# Designing a minibinder for a Bacillus cereus group protein

Our target is the group-specific protein from the Bacillus cereus group.

Target sequence: MEIEALIVQPKEDVLICNLPCTLEVFEGVLGGNVSLMDLPYGYVLICKENKGKQINKVILKRNIEDTFIVVKKDGETGSVMGVKEEKDLLVDIFSKEHIVEEDFDVLVNVLC

Starting binder: SRFRIRLTPLKPIKNELDENLYRLFQRFQEEAERRGFDSEESEEVVAFIEAIAKFLEDRGFRVVED

Every structure and outcome here is a computed prediction, and none has been verified by measurement.

(1) We begin with L24A, in the binder's first helix, and its predicted effect on binding is detrimental. Leu24 rests against the target's Gly28, in a helix. Glycine has no side chain, so the binder must supply the bulk, and alanine is probably too short. The variant has no reliable placement on the target, and the starting design remains the current lead.

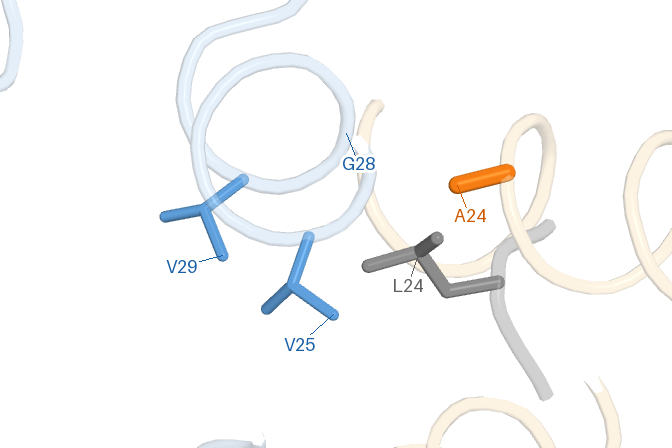
L24A beside target Val25, Gly28 and Val29, with the old side chain gray, the new one orange and the target's residues blue. The close-ups each come from a single predicted structure, whose polar contacts are dashed; a bond that most other predictions lack is treated as absent in the text.

(2) For the N20S and F28A variant, the predicted strength of binding shrinks sharply. In the first helix, Asn20 touches target Val29 and hydrogen-bonds to its backbone, while Phe28 lies against target Glu24. Smaller side chains may fall short of both, but the new arrangement is uncertain, and we cannot divide the blame.

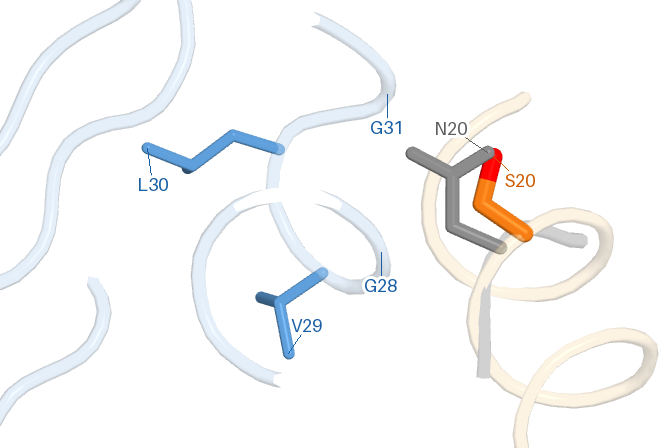
N20S overlaid on the lead's pose, near target Gly28, Val29 and Leu30.

(3) Looking at L17I, the computed binding verdict is strongly unfavorable. Leu17, early in the first helix, nestles against the target's Ile7 and Gln9. Isoleucine is the same size but branches closer to the backbone, so shape may matter here. No dependable complex emerges to confirm that.

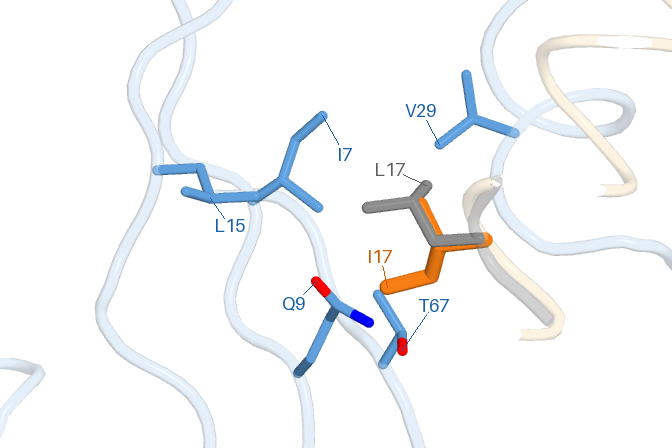
L17I overlaid on the lead's pose, near target Ile7, Gln9 and Leu15.

(4) The modelled effect of N20W on binding is severely detrimental. Tryptophan replaces the small amide that bonds to the backbone of target Val29, and the binder's position becomes uncertain. Presumably the large ring cannot reproduce that close polar fit.

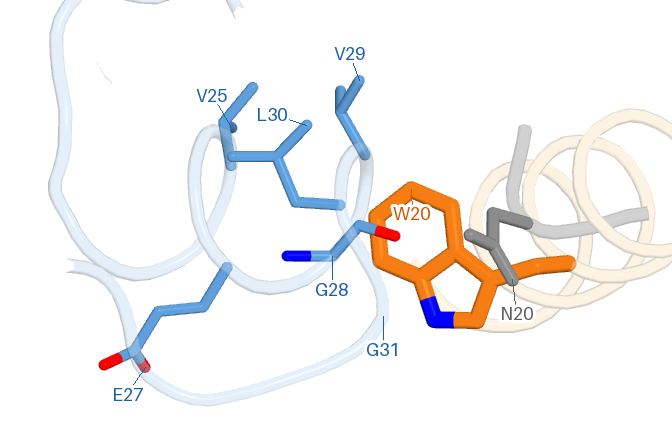
N20W overlaid on the lead's pose, near target Gly28, Val29 and Gly31.

(5) For the L24T variant, expected binding weakens greatly. Threonine is shorter and more polar than leucine, and less comfortable in a helix. We get no trustworthy placement, but like alanine, it probably covers target Gly28 poorly.

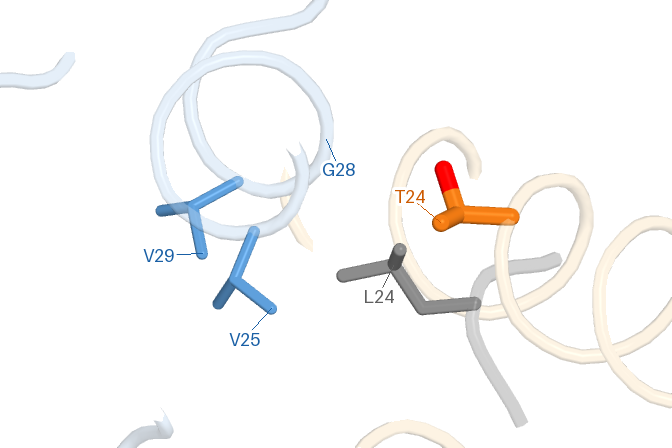
L24T with target Val25, Gly28 and Val29.

(6) Looking at L24F, the predicted verdict is unfavorable. Phenylalanine keeps the position hydrophobic, yet this design also lacks a clear docking arrangement. A rigid ring may fit the surface at target Gly28 less well than leucine does.

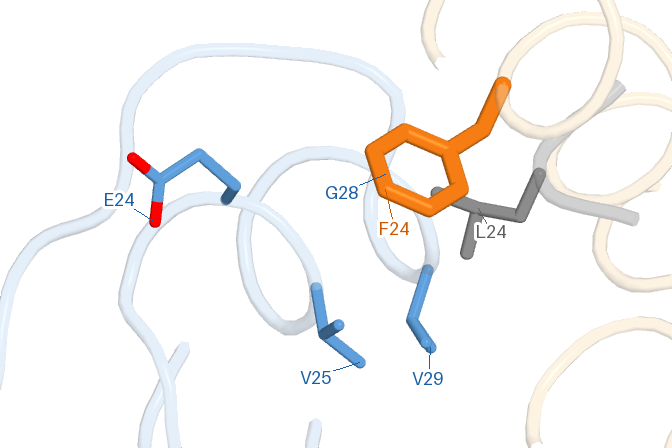
L24F with target Glu24, Val25, Gly28 and Val29.

(7) Together, L17I and F55Y have a strongly detrimental effect on predicted binding. Phe55, in the binder's second helix, meets the target's strand residues Leu15 and Cys17, and tyrosine would bring a hydroxyl to that nonpolar patch. The new contacts are unresolved. Since L17I is already very costly alone, we learn little about tyrosine.

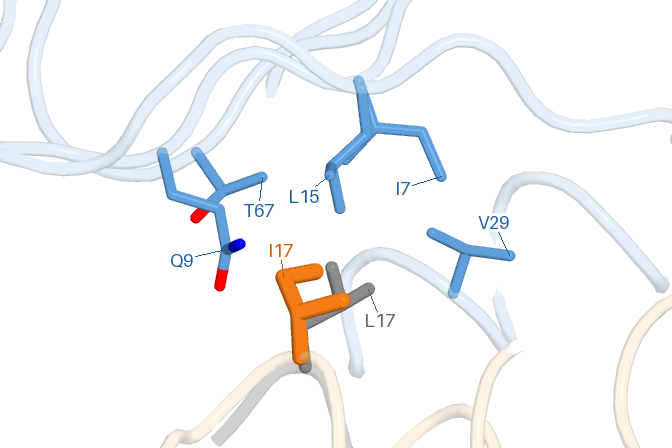
L17I with target Ile7, Gln9 and Leu15.

(8) For the E16D and N20Q variant, computed binding strength falls steeply. Binder Glu16 only grazes target Lys48, whereas Asn20 makes its hydrogen bond to target Val29. Glutamine keeps the amide but adds a carbon, which could spoil the geometry. With paired changes and no reliable complex, that remains a guess.

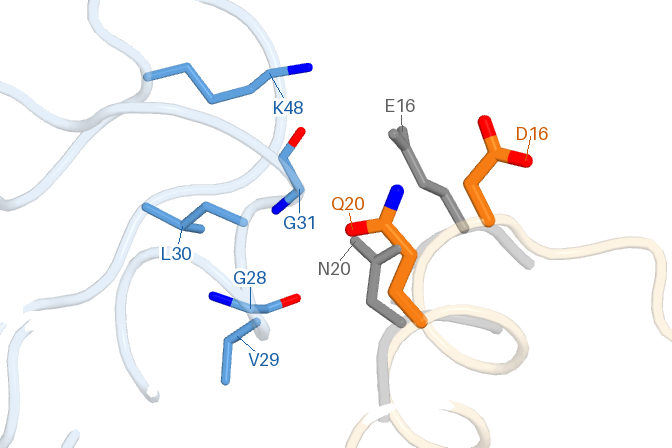
N20Q and E16D overlaid on the lead's pose, near target Val29 and Lys48.

(9) Looking at L17E with A47V, the modelled verdict is very unfavorable. Ala47, in the second helix, merely brushes target Glu2. The likelier culprit is glutamate, which would put a charge where leucine meets the target's hydrophobic Ile7, though neither change is isolated and the docking is unclear.

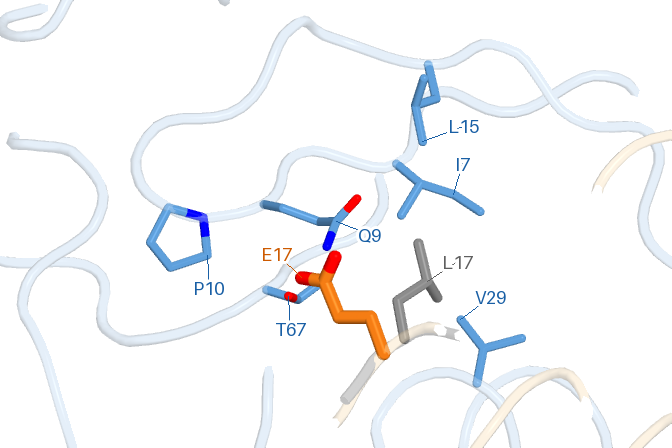
L17E overlaid on the lead's pose, near target Ile7, Gln9 and Leu15.

(10) The predicted effect of F55V on binding is strongly favorable. Valine keeps the contact with target Cys17 and gives up the one with Leu15, while binder Ala51, a helical turn away, gains a contact with target Glu2. Perhaps the smaller hydrophobic side chain lets the second helix settle more comfortably against the target's strands. This design becomes the current lead, and we carry F55V forward.

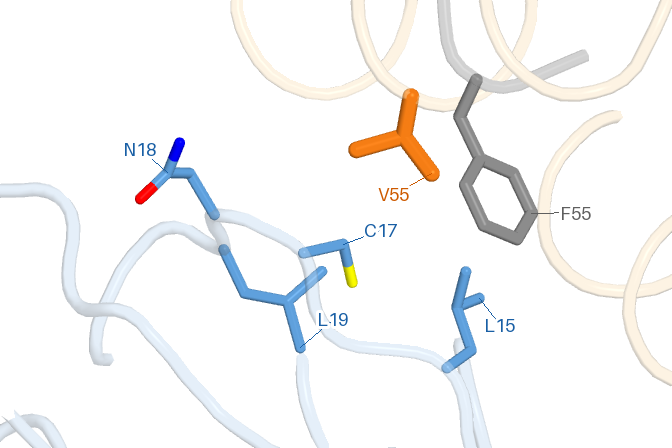
F55V with target Leu15, Cys17, Asn18 and Leu19.

(11) For the L24F and I52M variant, expected binding strength shrinks markedly. In the current lead, Leu24 contacts target Val25 and Gly28, while Ile52 sits at the fringe of target Leu19, Pro20 and Val25. The variant cannot be placed with confidence. L24F also hurts the starting design, so it probably contributes, but methionine's share is unknown.

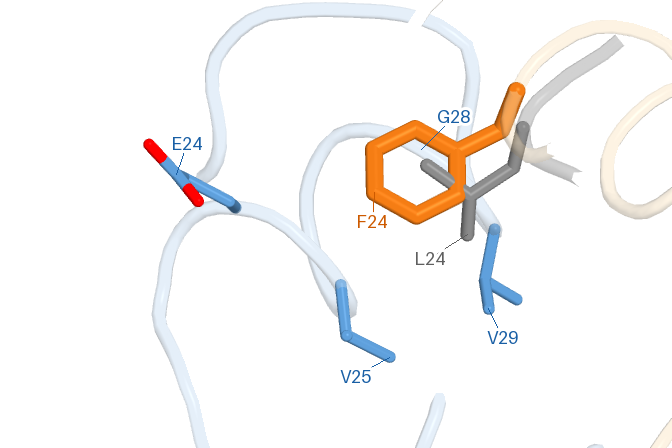
L24F with target Glu24, Val25, Gly28 and Val29.

(12) Looking at A51S, the computed binding verdict is unfavorable. Ala51 fits against the target's Glu2 and Pro20. Serine trades that packing for hydrogen bonds to Glu2 and the backbone of target Asn18. A hydroxyl must shed water to make such bonds, and here they apparently fail to repay both that cost and the lost packing.

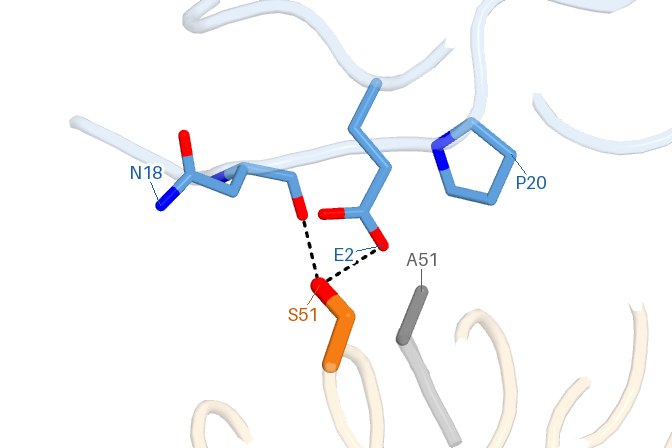
A51S with target Glu2, Asn18 and Pro20.

(13) The effect of E16D with A51H on modelled binding is heavily detrimental. Asp16 forms a salt bridge with target Lys53, and His51 leaves the target's Glu2 and Pro20 to touch Asn18 and bond to its backbone. Meanwhile, binder Phe48 shifts from target Thr22 to Leu19, and binder Val55 loses target Cys17. Histidine may be unseating the second helix, although we cannot separate the two changes.

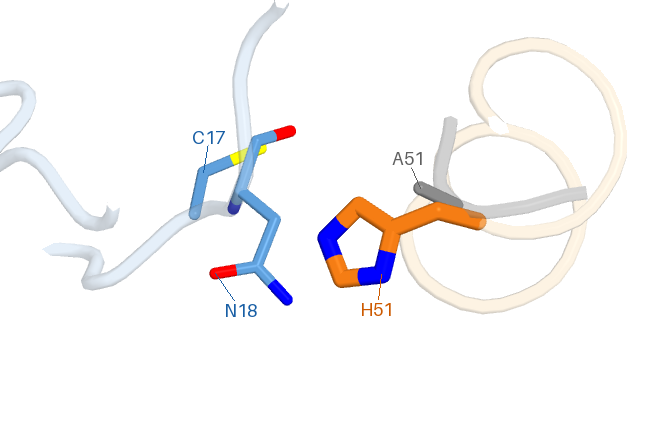
A51H near target Cys17 and Asn18, with the old binder overlaid on the new pose.

(14) For the L17Y variant, predicted binding drops far below that of the current lead. Tyrosine brings a large ring with a polar tip to leucine's place against target Ile7 and Gln9. No convincing arrangement results, which again suggests a spot that is selective about shape.

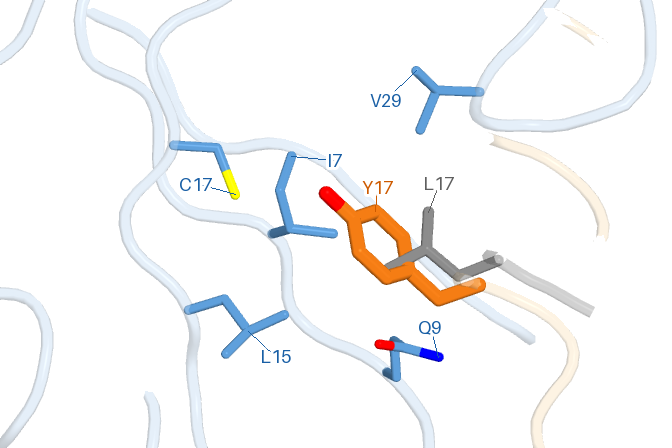
L17Y with target Ile7, Gln9, Leu15 and Cys17.

(15) Looking at L17M, the predicted verdict is strongly unfavorable. Methionine touches target Ile7 and Gln9 just as leucine does, so the contacts do not explain the loss. One possibility is that its flexible chain costs more to hold in place.

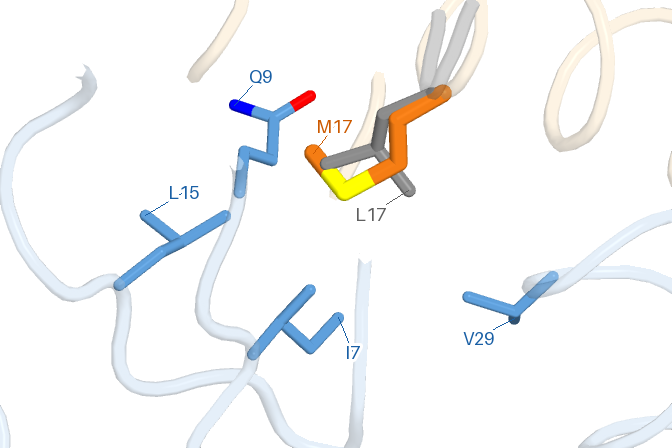
L17M with target Ile7, Gln9, Leu15 and Val29.

(16) The computed effect of A51L on binding is roughly neutral. Leucine preserves alanine's packing against target Glu2 and Pro20, which the serine and histidine designs lose. Nonpolar character therefore seems to matter more here than small size. With no clear gain, the current lead keeps Ala51.

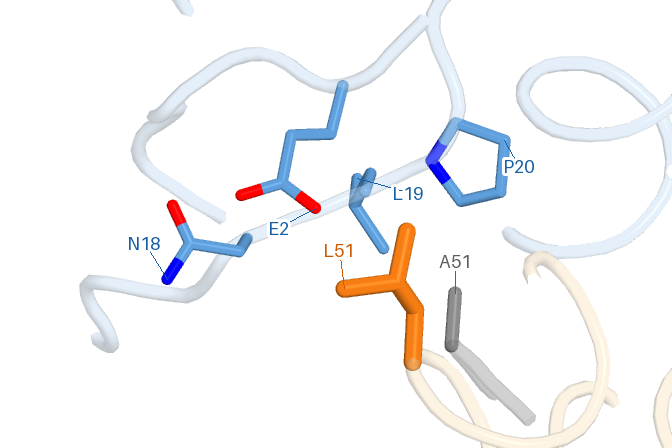
A51L with target Glu2, Asn18, Leu19 and Pro20.

(17) For the I49A and D58A variant, the predicted strength of binding grows. Both positions lie in the second helix, and neither touches the target consistently, before or after, so direct contacts offer no explanation. Alanine favors helices and might act through the binder's own structure, but we cannot credit either change individually. Both are carried forward.

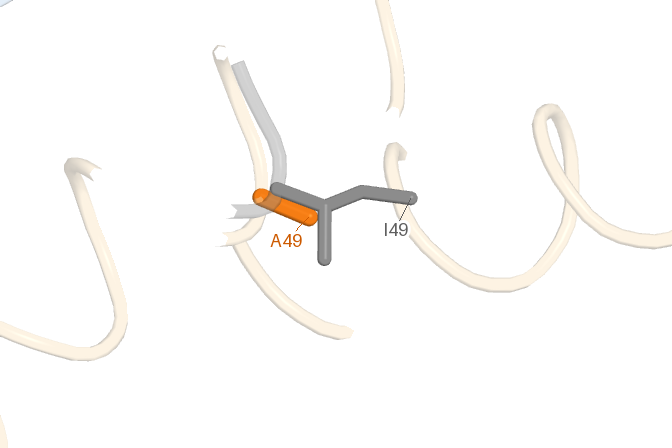
I49A, with no target residue close enough to be drawn.

The best design overall combines I49A, F55V and D58A. It is predicted to bind far better than the starting design, and its interface is modelled with confidence.

Final binder: SRFRIRLTPLKPIKNELDENLYRLFQRFQEEAERRGFDSEESEEVVAFAEAIAKVLEARGFRVVED

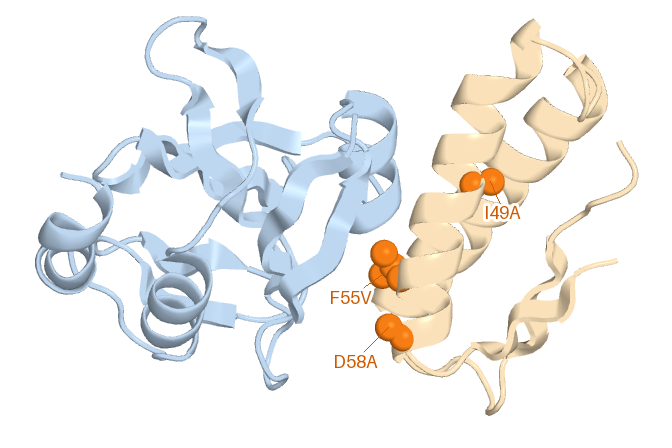
The final complex, with the target pale blue, the binder pale orange and the side chains that differ from the start as orange spheres.

So what does this target want from a binder? On the first helix, the predictions favor leucine at 17 against target Ile7 and Gln9, asparagine at 20 bonding to the backbone of target Val29, and leucine at 24 over target Val25 and Gly28. Around these, Asn15 hydrogen-bonds from a loop to target Gln9, Arg27 forms a salt bridge with target Glu24, and Phe28 covers target Glu24 and Val25, though none of these supporting residues is tested alone.

On the second helix, the predictions favor a compact hydrophobic valine at 55 against target Cys17, and a nonpolar residue at 51, alanine or leucine, against target Glu2 and Pro20. Phe48 meets target Pro20 and Thr22, and Arg59 leans on target Leu15, with no alternatives tried. Alanines at 49 and 58 are favored as a pair.

The predictions argue against replacing binder Leu17, Asn20 or Leu24, even with similar side chains, against an aromatic ring at 55, and against trading the packing at 51 for hydrogen bonds.